# Fitting a minibinder to a Corynebacterium DNA methyltransferase

The surface in question is a patch of loops and adjoining helices on Corynebacterium 6-O-methylguanine DNA methyltransferase. It mixes leucine and proline side chains with glycines that leave the backbone accessible, and with residues of both charges.

Target sequence: MSEPEDVAQHVLNIAALIPPGNVSTYGEVGKAAGVGPRQVGSIMRQWGSRVSWWRVIKADGTSHDFDRAQAHWEAEGIPLRGKAVRMDLCGLDHKDLGNIAKQ

The starting minibinder, 68 residues long: EPRPLTPERAARVLRFLEELRRIAPSRNVEGRYRALKEGRLYEDDVERLVRFLRQGPTEPVRELRRRL

Predicted complex (target, then binder):
Amino acid sequence: MSEPEDVAQHVLNIAALIPPGNVSTYGEVGKAAGVGPRQVGSIMRQWGSRVSWWRVIKADGTSHDFDRAQAHWEAEGIPLRGKAVRMDLCGLDHKDLGNIAKQ
Amino acid sequence: EPRPLTPERAARVLRFLEELRRIAPSRNVEGRYRALKEGRLYEDDVERLVRFLRQGPTEPVRELRRRL
Repeated sequence: MSEPEDVAQHVLNIAALIPPGNVSTYGEVGKAAGVGPRQVGSIMRQWGSRVSWWRVIKADGTSHDFDRAQAHWEAEGIPLRGKAVRMDLCGLDHKDLGNIAKQ
Repeated sequence: EPRPLTPERAARVLRFLEELRRIAPSRNVEGRYRALKEGRLYEDDVERLVRFLRQGPTEPVRELRRRL
């Protein structure tokens, strides 16, 4: 059974900090983890099923898999406009993630 | 186009969010509160929040929801 490498596990741990009802972006998770957004995207594609992948989304509020994400978003009360998350209502930046990690 | 809240509806939502911030604080609630104060919260945002809250919060939150 394969396991994520250390950097991938770090990204997954940061993504796991996002509380229900909130989201962050590949870029902001990347800033918190010290990697670029494309690497976060690759890690989430490979390992995201182990964590709350629907809470890590594109900067414009959209998901690569809207249909699967929508059910999770509705269950958590995540605010939408059309097919996009209202990032101004529930988006967390890397400073927010850092503060949550210190708790 | 998103439907804006009427002044009367906005006042009820404001009181609701003020109490919700007290009994069940979260960054999601804070975001909605700020959006309301800045005129960026719309009827569909409120409807989604109400739908989410009917699914098992504590009794104070259920009572608060009924007032909407």

Every structure and binding effect here is computed, and none has been checked by experiment. Each mutant is built on and ranked against the reference, the best design so far.

## Mutant 1: N28T and R32V

When N28T and R32V are introduced into the starting design, predicted binding declines. Both lie in binder helix 2, but neither design docks reliably, so contacts cannot explain the difference. The start remains the reference.

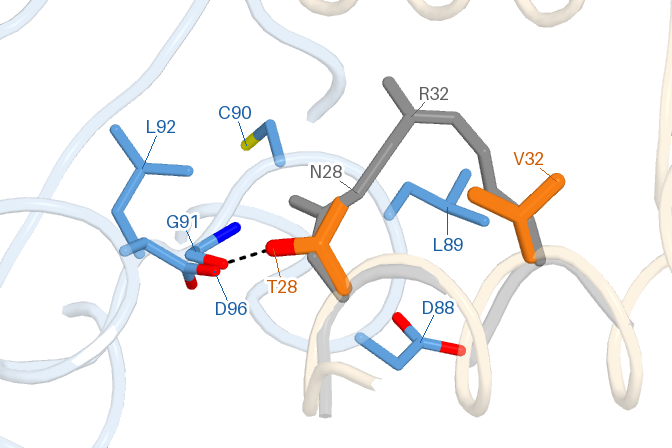
N28T and R32V, with the old binder laid onto the new pose, showing old side chains in gray, new ones in orange and target residues, including Leu89 and Asp96, in blue. Here and below, any dashes link polar atoms that lie close in one sampled model; the description keeps to bonds found in a majority of the models.

## Mutant 2: G31N and R48A

The pair G31N and R48A gives a much tighter predicted binder, now with a well-defined pose. Asn31, in helix 2, lies against target Leu89 and hydrogen-bonds to its backbone, while Ala48, in helix 3, meets target Gly77 and Pro79. A methyl group may fit this loop better than a long arginine, and replacing glycine may steady helix 2, but the contributions cannot be separated. Both mutations carry forward.

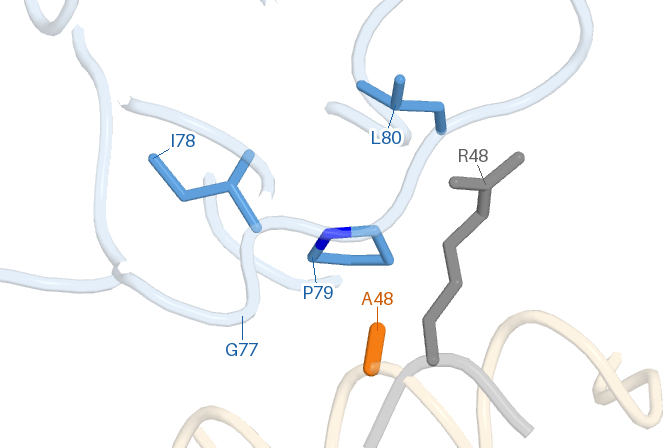
R48A beside target Gly77, Ile78, Pro79 and Leu80.

## Mutant 3: N28T

The binder with N28T should bind about as avidly as the reference. Asn28 hydrogen-bonds to target Asn22, which threonine only grazes, so that bond seems dispensable in this background. Asn28 stays.

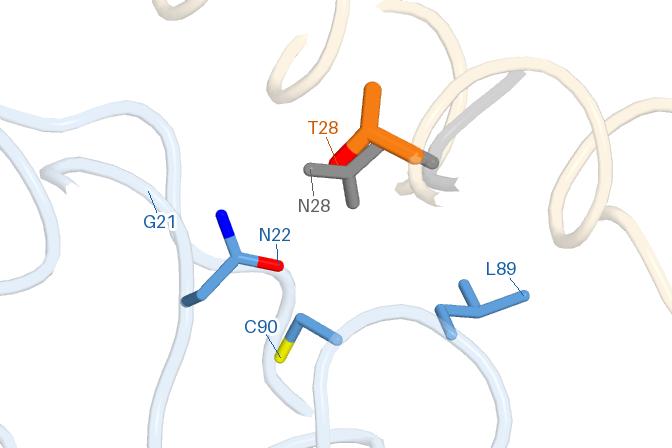
N28T near target Gly21 and Asn22.

## Mutant 4: A35L and D45P

Together, A35L and D45P strongly disfavor predicted binding and are dropped. In the reference, Ala35 in helix 2 just brushes target Leu89, while Asp45 in helix 3 rests against that leucine and forms salt bridges with target Arg81 and Arg86. The mutant cannot be placed reliably. Proline removes the charge and may distort the helix, though crowding by Leu35 could also contribute.

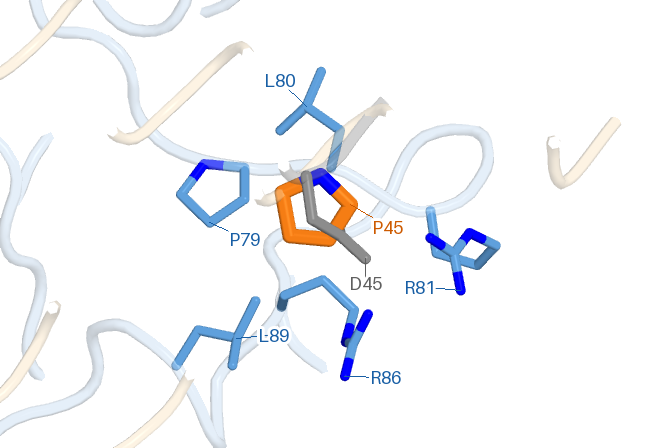
D45P laid onto the reference pose, near target Arg81, Arg86 and Leu89.

## Mutant 5: R32Y

When R32Y enters the reference, predicted binding improves. Tyr32 gives up arginine's hydrogen bond to the backbone of target Leu89 but still lies against that residue, and an aromatic ring is plausibly the better partner for a leucine. Elsewhere, binder Asn28 gains a hydrogen bond to the backbone of target Gly21, and Ala48 loses touch with target Gly77. This becomes the reference.

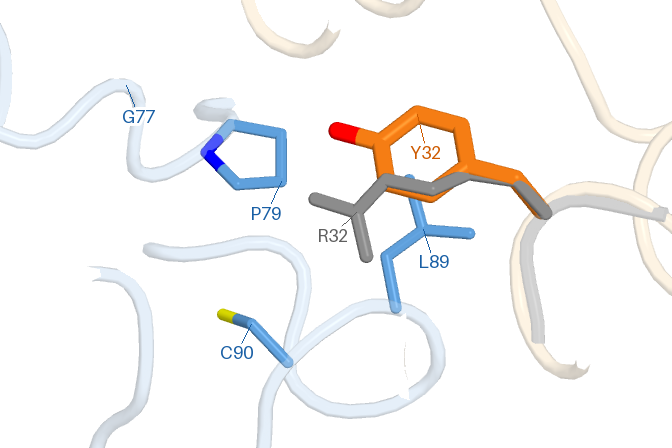
R32Y with target Pro79, Leu89 and Cys90.

## Mutant 6: N31Y and R65L

Here the mutations are N31Y and R65L, and the result is a tighter predicted binder. Where Asn31 engages only target Leu89, Tyr31 spreads across Asp88, Leu89 and Cys90, with its hydrogen bond going instead to the backbone of Gly91. Binder Asp44 loses its salt bridge to target Arg81. Position 65, in helix 4, has no lasting target contact before or after, although an indirect effect remains possible. Both mutations are kept.

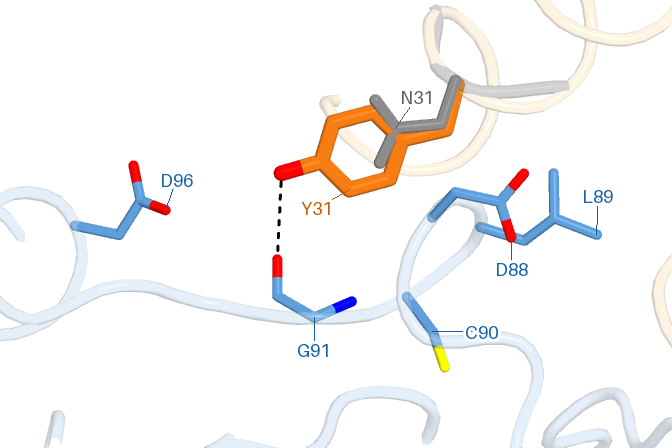
N31Y beside target Asp88, Leu89, Cys90 and Gly91.

## Mutant 7: D45Y and F52L

With D45Y and F52L, the binder should bind far less avidly, and its pose becomes uncertain. Tyrosine cannot replace the charge that Asp45 offers target Arg81 and Arg86, and leucine removes the Phe52 ring that helix 3 lays over target Gly21 and Gly77. Either loss could be responsible, and the reference stands.

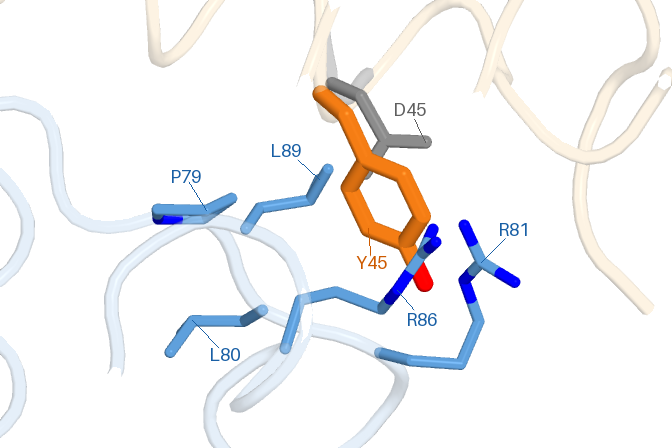
D45Y laid onto the reference pose, near target Arg81 and Arg86.

## Mutant 8: Y31E

Y31E has a roughly neutral influence on predicted binding. Glutamate retains only the contact with target Leu89, but binder Arg27 and Gln55 gain hydrogen bonds to the backbone of target Gly91 and Ala75, respectively. These may compensate, so the tyrosine's broad footprint appears replaceable. The reference keeps Tyr31.

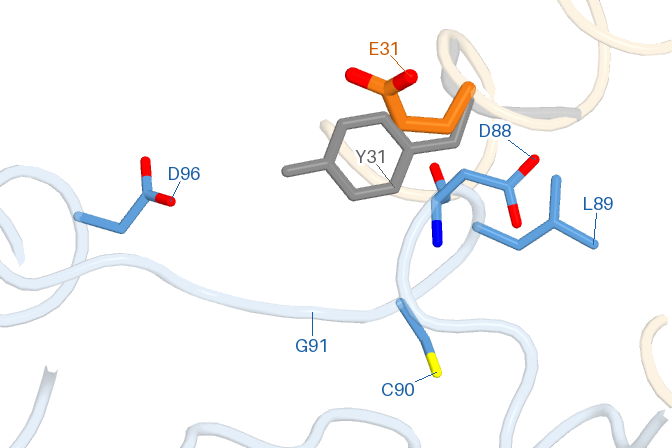
Y31E near target Asp88, Leu89 and Gly91.

## Mutant 9: R27F and F52L

When R27F and F52L are introduced, predicted binding falls steeply. Arg27, in helix 2, lies along target Leu92 and forms a salt bridge with Asp96, whereas phenylalanine finds no stable partner. Leu52 reaches target Gly21 but no longer Gly77. Among other shifts, binder Asn28 loses its hydrogen bonds to target Gly21 and Asn22. The damage cannot be assigned to one mutation, and neither is kept.

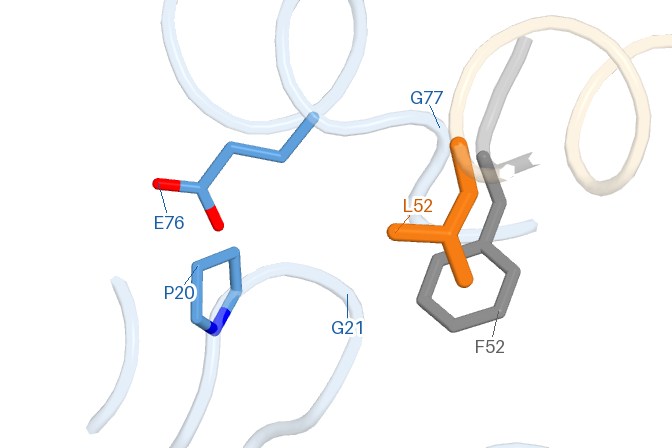
F52L with target Pro20, Gly21, Glu76 and Gly77.

## Mutant 10: A35S and R51V

Combining A35S with R51V yields a much looser predicted binder, which is set aside. Ser35 loses alanine's slight contact with target Leu89, and helix 3 loses the hydrogen bond from Arg51 to the backbone of target Glu74. The binder docks differently, with Val51 against target Lys31 and His94, suggesting that the original arrangement is no longer well supported.

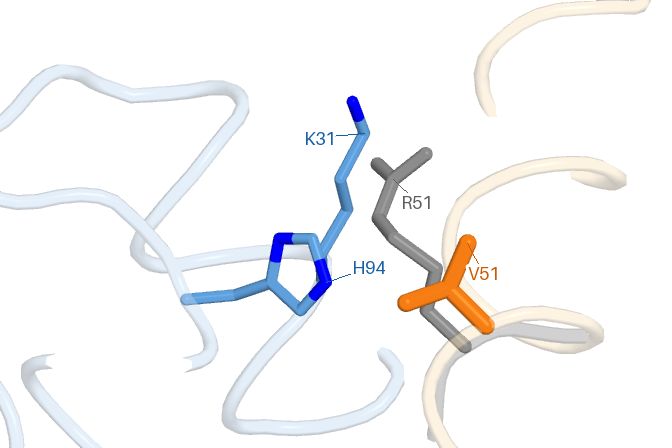
R51V near target Lys31 and His94, with the old binder laid onto the new pose.

## Mutant 11: A48S

The A48S mutant should bind about as well as the reference. Serine sits against target Pro79 as alanine does, so small size may matter more here than polarity. Ala48 is retained.

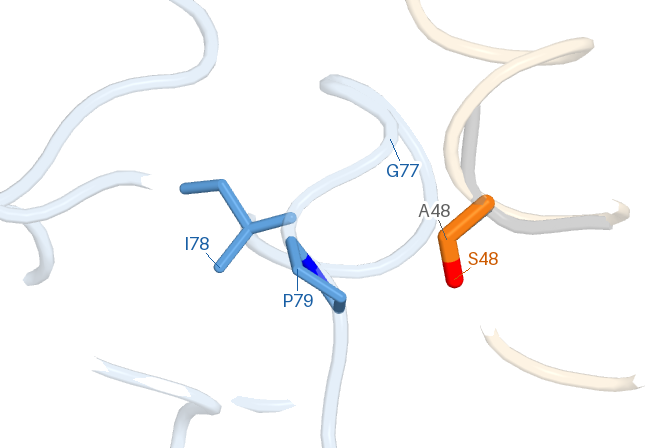
A48S beside target Gly77, Ile78 and Pro79.

## Mutant 12: R51E and F52I

R51E and F52I, neighbors in helix 3, strongly disfavor modeled binding. Glu51 touches target Gly77 but cannot donate arginine's hydrogen bond to the Glu74 backbone, and its charge may be unwelcome near target Glu74 and Glu76. Ile52 keeps target Gly77 but loses Gly21, while binder Gln55 lets go of target Glu76. The effects are entangled, and both mutations are discarded.

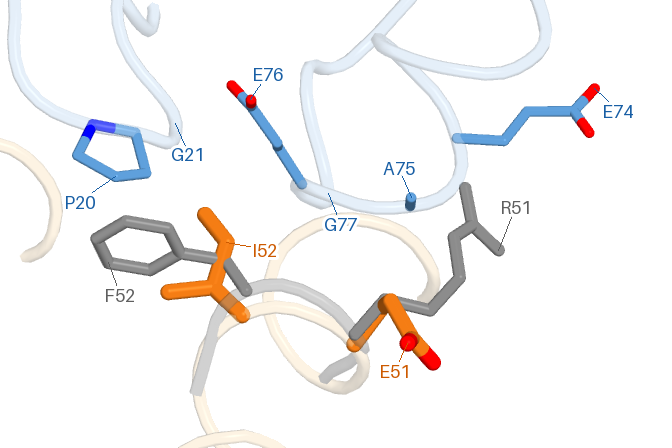
R51E and F52I with target Gly21, Glu74, Glu76 and Gly77.

## Mutant 13: F52K

When F52K is introduced alone, predicted binding drops sharply. Lysine touches target Gly21 and adds a hydrogen bond to Asn22, but leaves Gly77. Binder Gln55 shifts from target Glu76 to Ala75, and Tyr31 loses target Asp88. Phe52 stays, its advantage probably being a flat ring that spans both glycines, which lysine, leucine and isoleucine do not manage in these models.

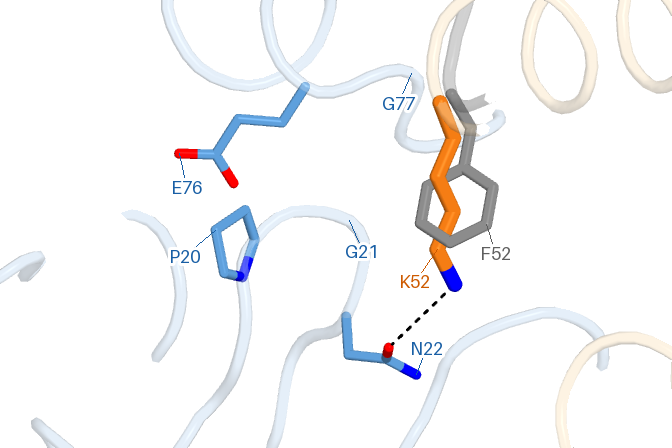
F52K near target Gly21, Asn22 and Gly77.

## Mutant 14: N28S

The mutation is N28S, and the result is a far looser predicted binder with no dependable pose. Serine may be too short to reproduce the hydrogen bonds from Asn28 to target Asn22 and the Gly21 backbone. Threonine is also short and is tolerated in mutant 3, but that earlier reference lacks the Gly21 bond, so background may matter. Asn28 remains.

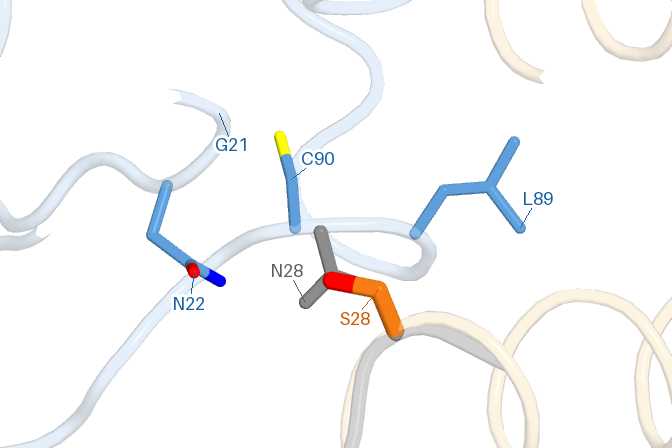
N28S laid onto the reference pose, near target Gly21 and Asn22.

## Mutant 15: A35F and L41F

A binder carrying A35F and L41F should bind much less avidly than the reference. Leu41, in a binder loop, normally nestles against target Leu89, with Ala35 at the edge of contact. Two added rings may overcrowd this spot, though the mutant docks too uncertainly to tell. Neither carries forward.

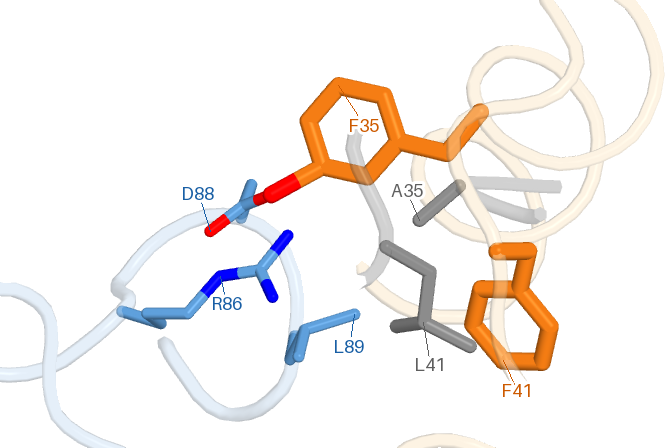
A35F and L41F with target Arg86, Asp88 and Leu89.

## Mutant 16: R51L

R51L strongly disfavors predicted binding and leaves the pose unresolved. Leucine's side chain cannot hydrogen-bond to the backbone of target Glu74. This single change suggests that the position needs a long, positively charged donor, consistent with the valine and glutamate double mutants. Arg51 stays.

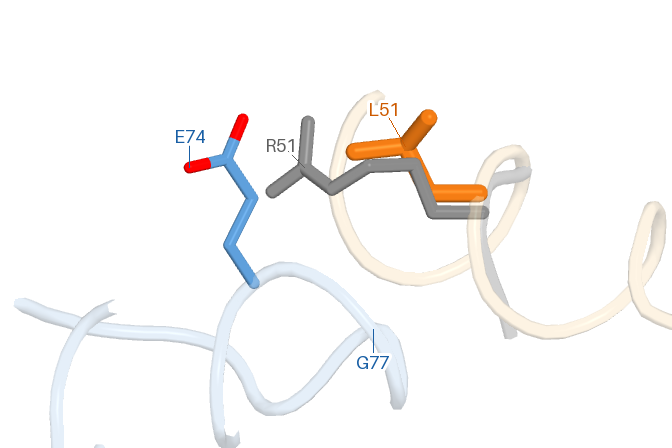
R51L laid onto the reference pose, near target Glu74 and Gly77.

## Mutant 17: N28M

When N28M is introduced, predicted binding declines severely and no convincing pose emerges. Methionine is longer than asparagine and lacks its amide, so it probably suits target Asn22 and the Gly21 backbone poorly. The reference is unchanged.

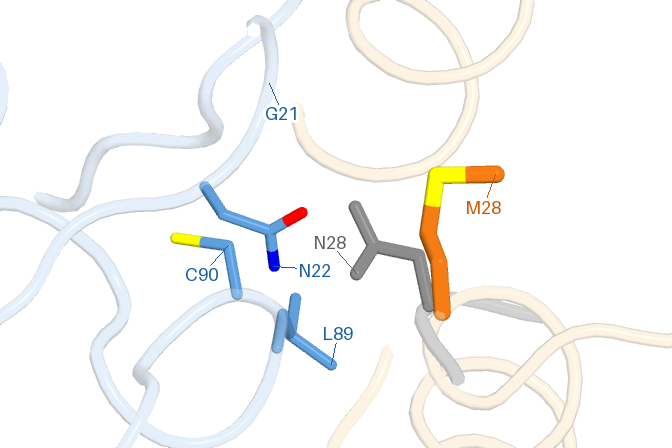
N28M laid onto the reference pose, beside target Gly21 and Asn22.

## The best design and what the target favors

Mutant 6 is the overall best, with predicted binding far better than the start, from which it differs by G31Y, R32Y, R48A and R65L.

Final sequence: EPRPLTPERAARVLRFLEELRRIAPSRNVEYYYRALKEGRLYEDDVEALVRFLRQGPTEPVRELLRRL

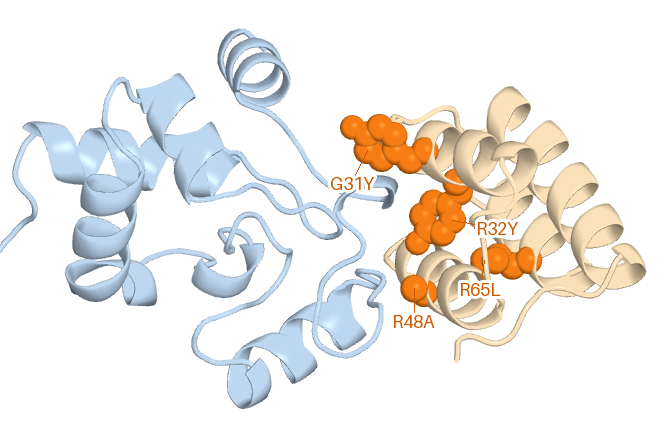
The final complex, with the target in pale blue, the binder in pale orange and side chains that differ from the start as orange spheres.

The predictions favor surrounding target Leu89 with binder Tyr31, Tyr32 and Leu41. Tyrosine outperforms arginine at 32, while glutamate serves about equally well at 31. Against target Pro79, position 48 suits a small residue, alanine or serine.

Single mutations give the clearest support for a flat aromatic at 52 over target Gly21 and Gly77, arginine at 51 reaching the Glu74 backbone, and a compact amide at 28 for Gly21 and Asn22. The models also favor complementary charges, with binder Asp45 facing target Arg81 and Arg86 and binder Arg27 facing target Asp96, although that evidence comes from double mutants.

They argue against lysine or aliphatic residues at 52, removing the donor at 51, and serine or methionine at 28. More tentatively, they discourage losing the charges at 27 and 45 or adding bulk at 35 and 41.